# Tuning an antibody Fv against a DUF5076 protein

The target is a DUF5076 domain-containing protein from Geodermatophilaceae: MASGEYKIKLSRDVGLVLFEWLVQHHEEDWAGVPFTHPGELGALALLTGALEKTMVESFDPRYNELLSAARDRLAPEIEPGQE

The starting binder is an antibody Fv, with heavy and light variable domains: VH: QVQLPESGPRLVKPSETLSLTCSVSGESVNTRRESWTWIRQHPGKGLEWIGNIDYKGKTYYSPSLKTRLTISIDTSKNQFYLRLNSATAADTAVYYCARAFEAILPNGRHVITIYVWGQGTTVTVSS VL: DIVMTQSPLSLPVTPGEPASISCRSSQSLLLYDDIHALDWYLQKPGQSPQLLIYLYLLPFSGVPDRFSGSGSGTYFTLKISRVEAEDVGVYYCMQSFQIPPTFGQGTKVEIK

Backbone model:
């Protein structure tokens, strides 16, 4: 049992984009994700559950539109991991 | 703006196969979290869910129609299909195709929301 | 199968007045927390059905504010705060709690 907890505030955009990424990888059984310890998988599973409990957008029939807009707003001008 | 025109023969003879096509525009039929649904409305009666094919290709059928029913998808044509074998007069109805959103709950439960309906096509089963 | 029972089946209304339609399920539709798998549809004359309220409470995009949903467990209500002439048609509830999804018999709303 954890003896304490952190409280974190996420924008709706960050929540949507992170949630979809987590759910999709969970459905794929985390194939190709380079974990260094299985505790990381456990942490991601718990984070996914916490987001699910707070995100009403996950039930919205327009989810894919909301997600697409959030991705566009958050996309950096410099692509991650590219050169 | 997704459009869902239904097409197929308007008159089907008893014992023959009722076959309908739903052409999807504006959206891919294999979009994640989407499922594709057939519903019918009998003359002077309410709505009856027929069946559903989800974005993973898994089918779900009404128990009352299951033995005669096939729903399939063709991603290259962006269409999905209804086949109902051994048609009888009781199959006379307006047939709708529809788009549904599939939410997956933390406990593994699925819930669907039918949120876009086609215009409907009338099929009469008669000699 | 979950049986959905609507009341009333016929509802004559006067424009400007409130209207209320109820829907009862043969078992609980509670999914998670305070979320219930109950949707409301309107089929206007000559048209296909359109979604009004999903998950018993949430208005679909473009639905006027005069429509609201409420309820819990096995009993749900659709309210129209002030009926307009364009609100005539047949209203259906549907459960999506389990396969097969099932509809109520419909409530025909018409002008007196």
């Amino acid at each position: 049992m954890a003896s304490g907890e952190y409280k974190i505030k996420l924008s709706r955009d960050v929540g949507l984009v992170l949630f979809e990424w987590l759910v999709q990888h969970h459905e794929e059984d985390w194939a190709g994700v380079p974990f260094t310890h299985p505790g990381e998988l456990g942490a991601l599973a718990l984070l996914t559950g916490a987001l699910e409990k707070t995100m009403v957008e996950s039930f919205d029939p327009r989810y894919n539109e909301l997600l697409s807009a959030a991705r566009d707003r958050l996309a950096p001008e410099i692509e991650p991991g590219q050169e | 703006q997704v459009q869902l025109p239904e097409s197929g023969p308007r008159l089907v003879k008893p014992s023959e196969t009722l076959s309908l096509t739903c052409s999807v525009s504006g959206e891919s039929v294999n979009t994640r979290r989407e499922s594709w649904t057939w519903i019918r409305q009998h003359p002077g009666k309410g709505l009856e869910w027929i069946g559903n094919i989800d974005y993973k290709g898994k089918t779900y059928y009404s128990p009352s129609l299951k033995t005669r029913l096939t729903i399939s998808i063709d991603t290259s044509k962006n269409q999905f299909y209804l086949r109902l074998n051994s048609a009888t007069a009781a199959d006379t109805a307006v047939y709708y195709c529809a788009r549904a959103f599939e939410a997956i709950l933390p406990n593994g439960r699925h819930v669907i929301t039918i949120y876009v309906w086609g215009q409907g096509t009338t099929v009469t089963v008669s000699s | 199968d979950i049986v959905m029972t609507q009341s009333p089946l016929s509802l004559p209304v006067t424009p400007g007045e409130p209207a209320s339609i109820s829907c009862r399920s043969s078992q609980s539709l509670l999914l998670y927390d305070d979320i219930h798998a109950l949707d409301w549809y309107l089929q206007k004359p000559g048209q296909s059905p359109q979604l009004l309220i999903y998950l018993y409470l949430l208005p679909f995009s473009g639905v006027p504010d005069r429509f609201s949903g409420s309820g819990s467990g096995t009993y749900f209500t659709l309210k129209i705060s002030r009926v307009e002439a364009e609100d005539v048609g047949v209203y259906y509830c549907m459960q999506s709690f389990q396969i097969p999804p099932t509809f109520g018999q419909g409530t025909k709303v018409e002008i007196k």

The site on the target is mostly helical. One stretch supplies Phe19, Glu20, Val23, Gln24, His26 and Glu27. Another runs from Thr48 to Asn64 and includes the helical residues Glu52, Lys53, Val56, Ser58, Phe59, Arg62 and Tyr63, with Met55, Asp60 and Pro61 in loops.

Residues are numbered sequentially along each chain, not by an antibody convention, and binder residues are marked heavy or light. Each candidate is made from the running best, initially the starting design, and compared with it. All structures and outcomes here are computed, and confirming them would take experiments.

## Candidate 1

Problem: What happens on changing heavy Phe101 to His and heavy Tyr115 to Asp?

Solution: The candidate ranks about the same as the start, and neither mutation is kept. Both make CDR-H3 more polar, but neither design has a reliable placement on the target, so contacts cannot be compared.

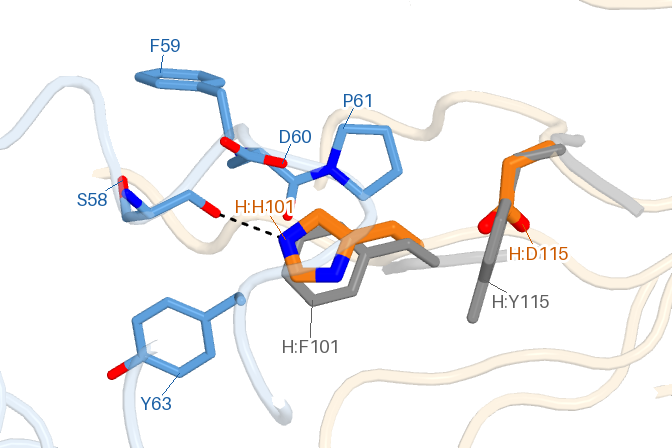
Heavy Phe101 to His and Tyr115 to Asp near target Phe59, Pro61 and Tyr63, with old side chains gray, new ones orange and target residues blue. Dashes in these pictures mark polar contacts in a single prediction; some don't hold up in repeat predictions, and the text doesn't count them.

## Candidate 2

Problem: How do light Tyr32 to Pro, Leu55 to Tyr and Phe60 to Leu fare together?

Solution: They underperform in silico and are dropped. Proline restricts the CDR-L1 backbone, while the other mutations relocate aromatic bulk within CDR-L2. With the binding geometry unresolved, the cause is unclear.

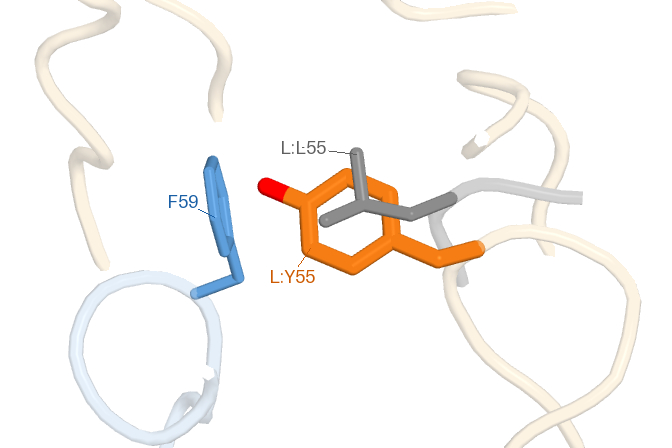
Light Leu55 to Tyr, shown with target Phe59.

## Candidate 3

Problem: What comes of heavy Arg33 to Lys, heavy Phe101 to Tyr and light Tyr54 to Asp?

Solution: This set ranks worse, so the start stays. The CDR-H1 and CDR-H3 swaps are conservative, whereas aspartate puts a charge in the light framework. No dependable contacts show which matters.

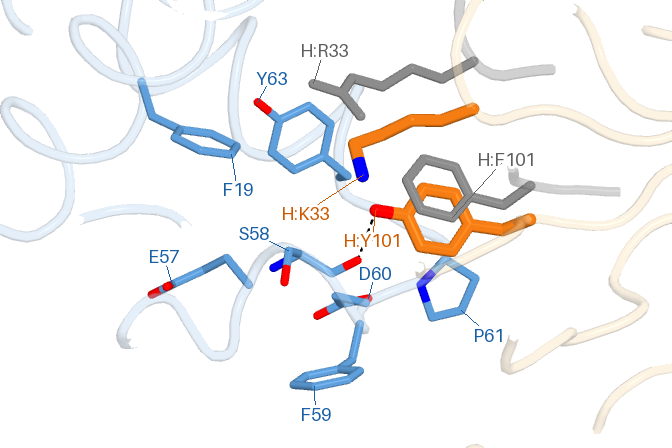
Heavy Phe101 to Tyr and Arg33 to Lys, with target Phe19, Phe59, Pro61 and Tyr63.

## Candidate 4

Problem: What does light Phe60 to Tyr do alone?

Solution: Predicted binding is essentially unchanged, and the mutation is set aside. This CDR-L2 ring gains a hydroxyl, but the Fv's position on the target remains uncertain.

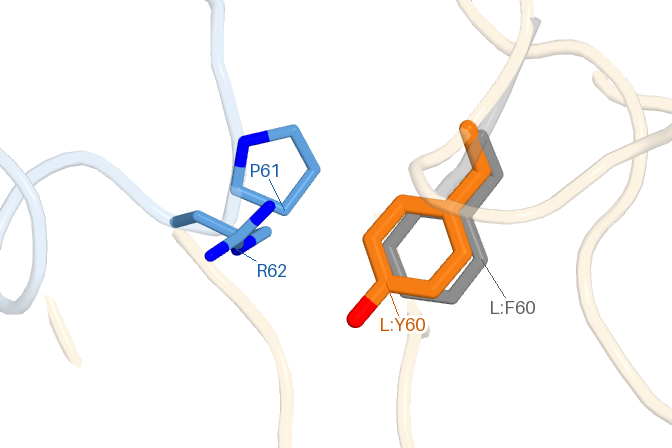
Light Phe60 to Tyr, with target Pro61 and Arg62.

## Candidate 5

Problem: How does heavy Tyr55 to Phe, in CDR-H2, compare?

Solution: It ranks about level with the running best and is not adopted. The ring loses its hydrogen-bonding hydroxyl, and the resulting phenylalanine has no consistent contact with the target.

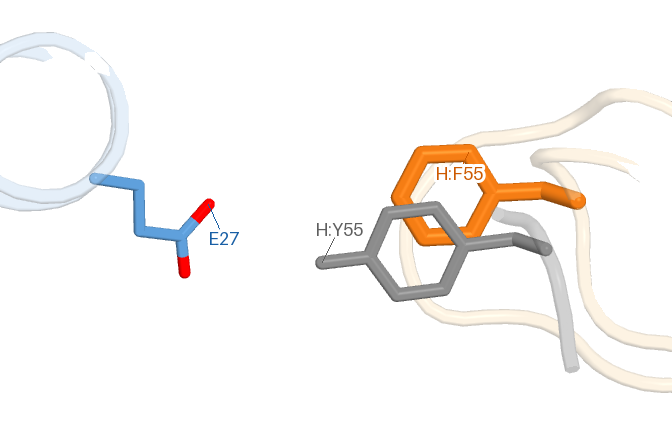
Heavy Tyr55 to Phe, with target Glu27.

## Candidate 6

Problem: What is the effect of light Tyr54 to Lys?

Solution: The ranking hardly moves, so tyrosine stays. Trading this framework ring for a flexible, positive side chain still leaves the complex poorly defined.

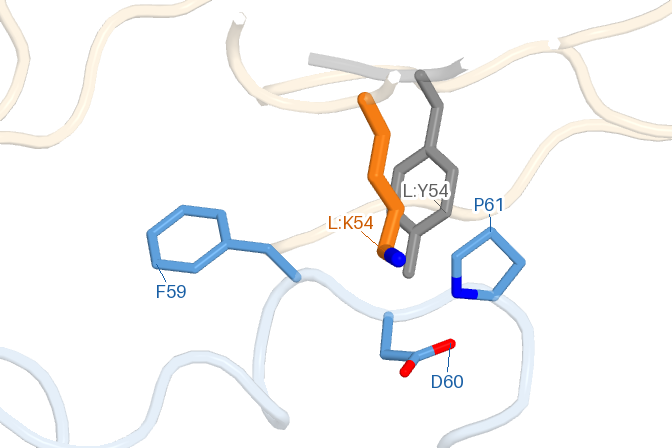
Light Tyr54 to Lys, with target Phe59, Asp60 and Pro61.

## Candidate 7

Problem: How does the design respond to heavy Arg32 to His and Glu34 to Asp?

Solution: The pair is predicted to weaken binding and is discarded. Both CDR-H1 side chains shorten, and histidine gives up most of arginine's positive charge. Without a trustworthy placement, contacts cannot explain the decline.

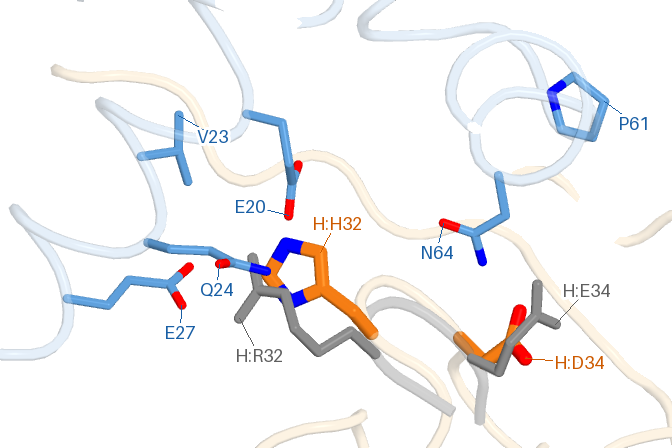
Heavy Arg32 to His and Glu34 to Asp, with target Glu20, Gln24, Glu27 and Asn64.

## Candidate 8

Problem: What follows from heavy Tyr115 to Pro?

Solution: The candidate roughly matches the start in silico and is not retained. Proline removes an aromatic ring and constrains the end of CDR-H3, without settling how the Fv meets the target.

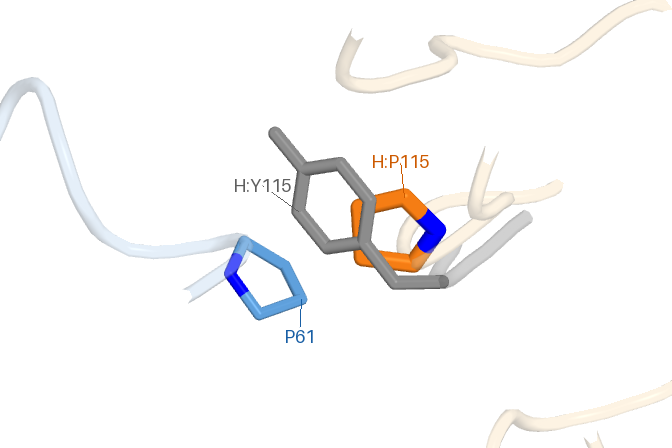
Heavy Tyr115 to Pro, with target Pro61.

## Candidate 9

Problem: How does light Tyr54 to Val fare?

Solution: It outperforms the start in silico and becomes the running best. The Fv now has a defined placement, with this framework valine resting against target Pro61. A compact, nonpolar side chain plausibly suits the proline ring, which fits the lack of gain from lysine alone or aspartate in combination.

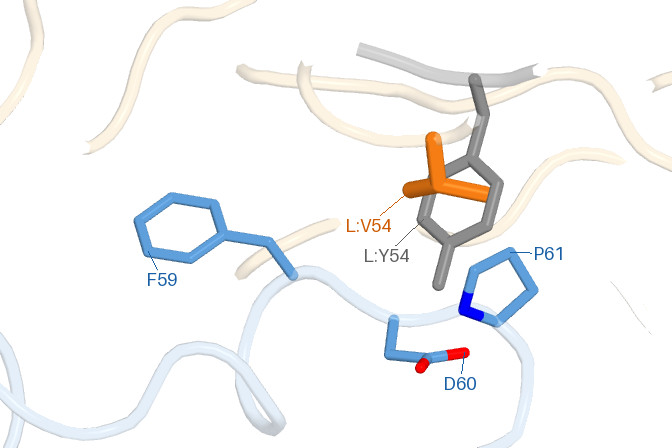
Light Tyr54 to Val, with target Phe59, Asp60 and Pro61.

## Candidate 10

Problem: What do heavy Ile104 to Thr and Pro106 to Leu do to the ranking?

Solution: The candidate ranks better, and both CDR-H3 mutations carry forward. Heavy Ile104 lies against target Val23 and Glu27, whereas threonine only grazes target Glu52. Heavy Leu106 keeps the proline's contacts with target His26 and Glu52, reaches target Thr48 and adds a hydrogen bond from its backbone to that glutamate.

Unlike proline, leucine has a backbone NH to donate. That may explain the gain, although neither mutation is tested alone.

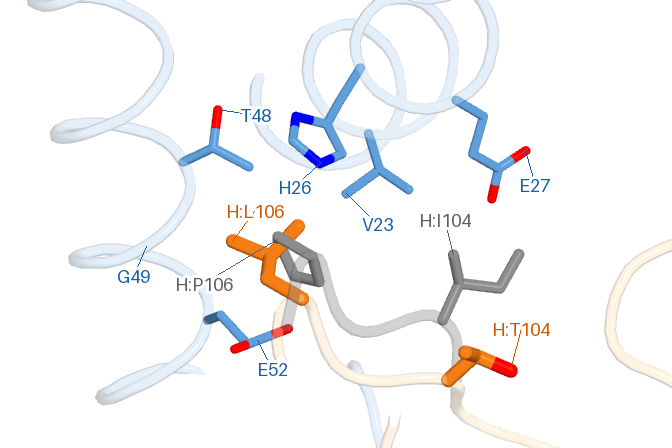
Heavy Pro106 to Leu and Ile104 to Thr, with target Val23, His26, Glu27, Thr48 and Glu52.

## Candidate 11

Problem: What is the result of heavy Ala103 to Phe, in CDR-H3?

Solution: Binding is predicted to weaken, so alanine stays. Alanine touches target Phe59, and the ring extends this contact to target Ser58, while heavy Arg33 gains a hydrogen bond to target Tyr63.

However, heavy Val111 leaves target Phe59, light Ile35 leaves target Val56, and the light Pro59 backbone loses its hydrogen bond to target Arg62. The added bulk seems to displace other parts of the interface.

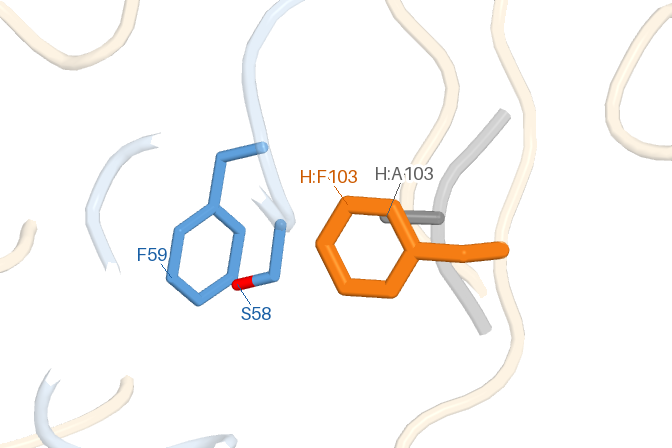
Heavy Ala103 to Phe, with target Ser58 and Phe59.

## Candidate 12

Problem: How do heavy Arg33 to Asn and Tyr115 to Gly perform?

Solution: They underperform in silico and are dropped. Asparagine still touches target Tyr63 but lacks arginine's salt bridge to target Glu20. Glycine gives up tyrosine's packing against target Pro61, and heavy Ala103 loses target Phe59. New hydrogen bonds, from heavy Glu34 to target Asn64 and light Ser61 to target Arg62, apparently do not compensate.

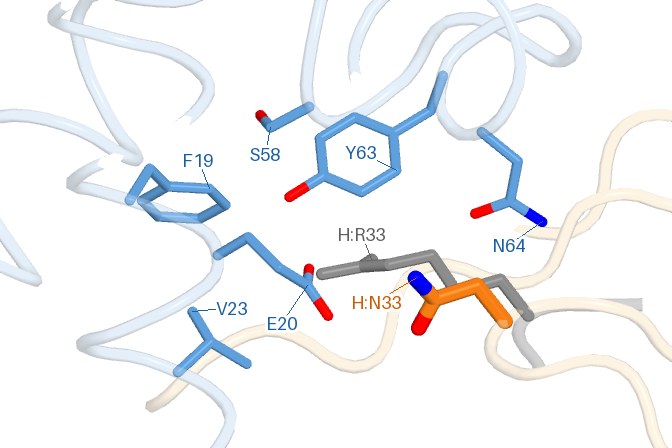
Heavy Arg33 to Asn, with target Glu20, Tyr63 and Asn64.

## Candidate 13

Problem: What does heavy Phe101 to His do on its own?

Solution: It is predicted to strengthen binding and joins the running best. Phenylalanine lies against target Ser58 through Pro61, plus Tyr63. Histidine preserves most of that packing and hydrogen-bonds to the backbone of target Ser58 and Asp60.

A ring with polar nitrogens appears well suited to a surface that mixes nonpolar side chains with exposed backbone. The same mutation brings no gain in candidate 1, where it accompanies heavy Asp115 in the starting background.

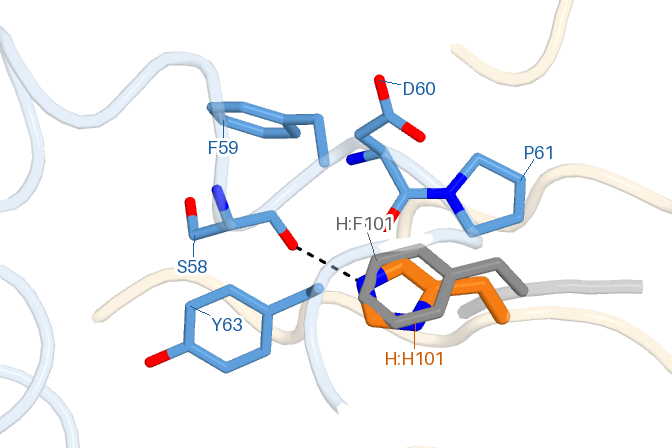
Heavy Phe101 to His, with target Ser58, Phe59, Asp60, Pro61 and Tyr63.

## Candidate 14

Problem: What happens with heavy Tyr115 to Asp, light Tyr32 to Glu and light Ala37 to Val?

Solution: The combination ranks worse and is not kept. Light Tyr32 hydrogen-bonds to target Glu52 and lies against target Glu52, Lys53 and Phe59; glutamate retains only the lysine contact. Light Pro59 and Phe60 also lose target Arg62.

Heavy Asp115 still touches target Pro61, and light position 37 makes no lasting contact either way. The lost interactions are a plausible cause, but no single mutation can be blamed.

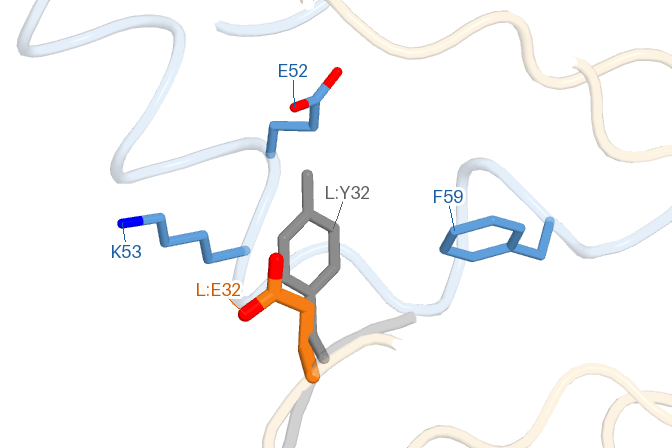
Light Tyr32 to Glu, with target Glu52, Lys53 and Phe59.

## Candidate 15

Problem: How do light Tyr32 to Glu, Ile35 to Lys and Val54 to Tyr compare with the running best?

Solution: They rank about even with it, and none is adopted. Light Glu32 loses the tyrosine's contacts and puts negative charge near target Glu52. In CDR-L1, light Ile35 touches target Val56 and Phe59; lysine keeps the latter and hydrogen-bonds to the backbone of target Glu52, Lys53 and Met55.

Light Tyr54 extends valine's contact with target Pro61 to target Phe59 and Asp60, hydrogen-bonding to the aspartate. Light Asp33 gains target Lys53, and light Leu55 and Leu58 gain target Val56, but light Pro59 and Phe60 release target Arg62. Gains and losses seem to cancel.

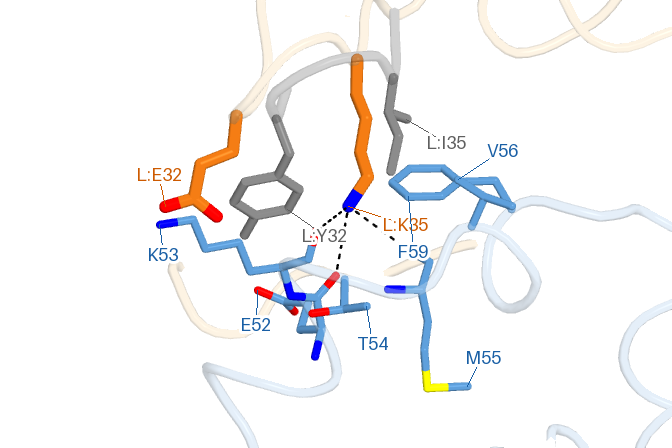
Light Ile35 to Lys and Tyr32 to Glu, with target Glu52, Lys53, Met55, Val56 and Phe59.

## Candidate 16

Problem: What about just light Tyr32 to Glu and Val54 to Tyr?

Solution: This pair underperforms in silico, leaving the running best in place. Light Tyr54 again hydrogen-bonds to target Asp60, and light Glu32, though touching target Lys53, again sits near the like-charged target Glu52. The same contacts with target Arg62 disappear, and light Ile35 loses target Phe59.

Candidate 15 differs only by light Lys35, so lysine helps in this background, perhaps because its amino group reaches the target's backbone carbonyls.

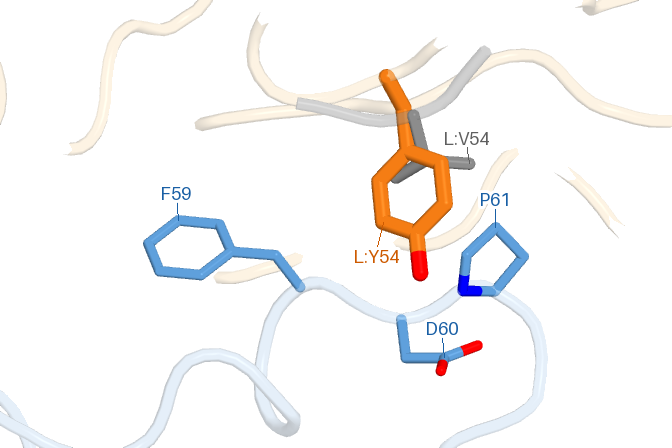
Light Val54 to Tyr, with target Phe59, Asp60 and Pro61.

## Candidate 17

Problem: What comes of heavy Arg33 to Tyr and Tyr115 to Trp?

Solution: The candidate ranks far worse and is discarded. Heavy Tyr33 touches target Glu20 and Tyr63, but a hydrogen bond replaces the salt bridge to the glutamate. Tryptophan extends from target Pro61 to Arg62, and light Leu58 gains target Val56.

Meanwhile, heavy His101 loses its bond to the target Asp60 backbone, and light Tyr32 and Ile35 leave target Phe59. Lost charge pairing and displacement by the bulky rings may both contribute.

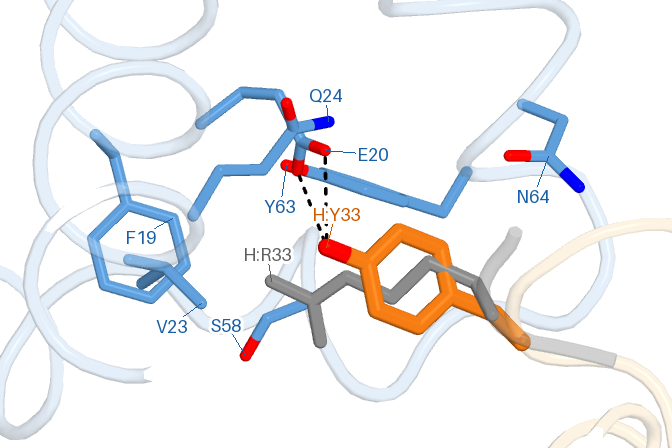
Heavy Arg33 to Tyr, with target Phe19, Glu20, Val23 and Tyr63.

## Candidate 18

Problem: How do light Ile35 to Lys, Ala37 to Val and Phe60 to Tyr fare?

Solution: Together they outperform the running best in silico, and all are kept. Lysine preserves isoleucine's packing against target Val56 and Phe59 while hydrogen-bonding to the target Lys53 backbone. Light Val37, like alanine, has no persistent target contact, and light Tyr60 covers target Pro61 and Arg62 as phenylalanine does. Light Leu55 gains target Val56, while light Tyr32 loses target Phe59.

Candidates 15 and 16 make lysine a likely contributor, though its effect is not isolated here.

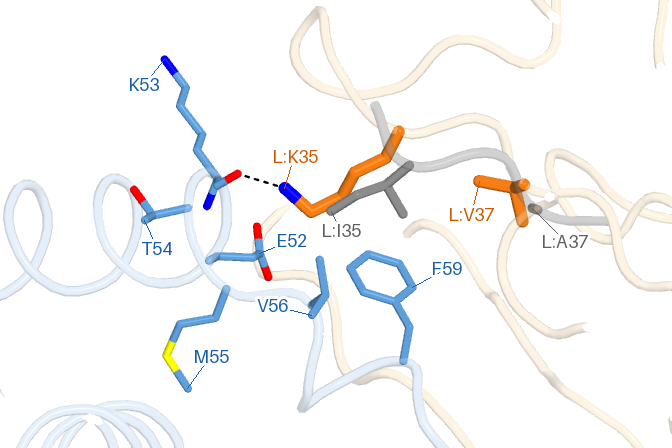
Light Ile35 to Lys and Ala37 to Val, with target Lys53, Val56 and Phe59.

## The resulting design

Candidate 18 is the overall best: VH: QVQLPESGPRLVKPSETLSLTCSVSGESVNTRRESWTWIRQHPGKGLEWIGNIDYKGKTYYSPSLKTRLTISIDTSKNQFYLRLNSATAADTAVYYCARAHEATLLNGRHVITIYVWGQGTTVTVSS VL: DIVMTQSPLSLPVTPGEPASISCRSSQSLLLYDDKHVLDWYLQKPGQSPQLLIVLYLLPYSGVPDRFSGSGSGTYFTLKISRVEAEDVGVYYCMQSFQIPPTFGQGTKVEIK

It carries heavy His101, Thr104 and Leu106 with light Lys35, Val37, Val54 and Tyr60. It ranks far better than the start, and its interface is predicted with moderate confidence.

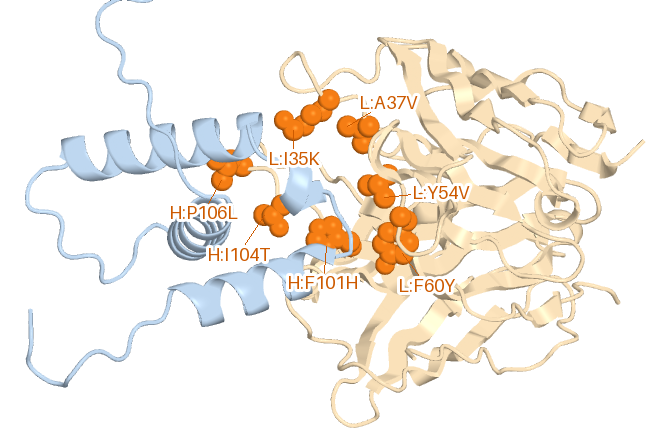
The whole final complex, with the target pale blue, the binder pale orange and side chains that differ from the start as orange spheres.

## What this target wants from a binder

The predictions favor close, largely nonpolar packing around target Val56, Phe59 and Pro61. Heavy Ala103, Leu105 and Val111 and light Leu31 and Leu55 surround the phenylalanine, while light Leu55 and Leu58 meet the valine. A compact light Val54 covers the proline, together with light Tyr60 and heavy Thr113 and Tyr115.

Around this core, they favor side chains that both pack and hydrogen-bond to the target's backbone: a polar ring at heavy 101 and a long, positive donor at light 35. The target's glutamates are met by donors and opposite charges. Target Glu52 pairs with light Tyr32 and the heavy Leu106 backbone, target Glu20 with heavy Arg32 and Arg33, and target Glu27 with heavy Arg32 and Tyr55.

The predictions disfavor a bulky ring at heavy 103. On evidence from combined mutations, they also argue against replacing heavy Arg32 or Arg33, or placing an acid at light 32 beside target Glu52. Several candidates that rank worse lose light-chain contacts with target Phe59 or Arg62, so any new contact should be weighed against those it displaces.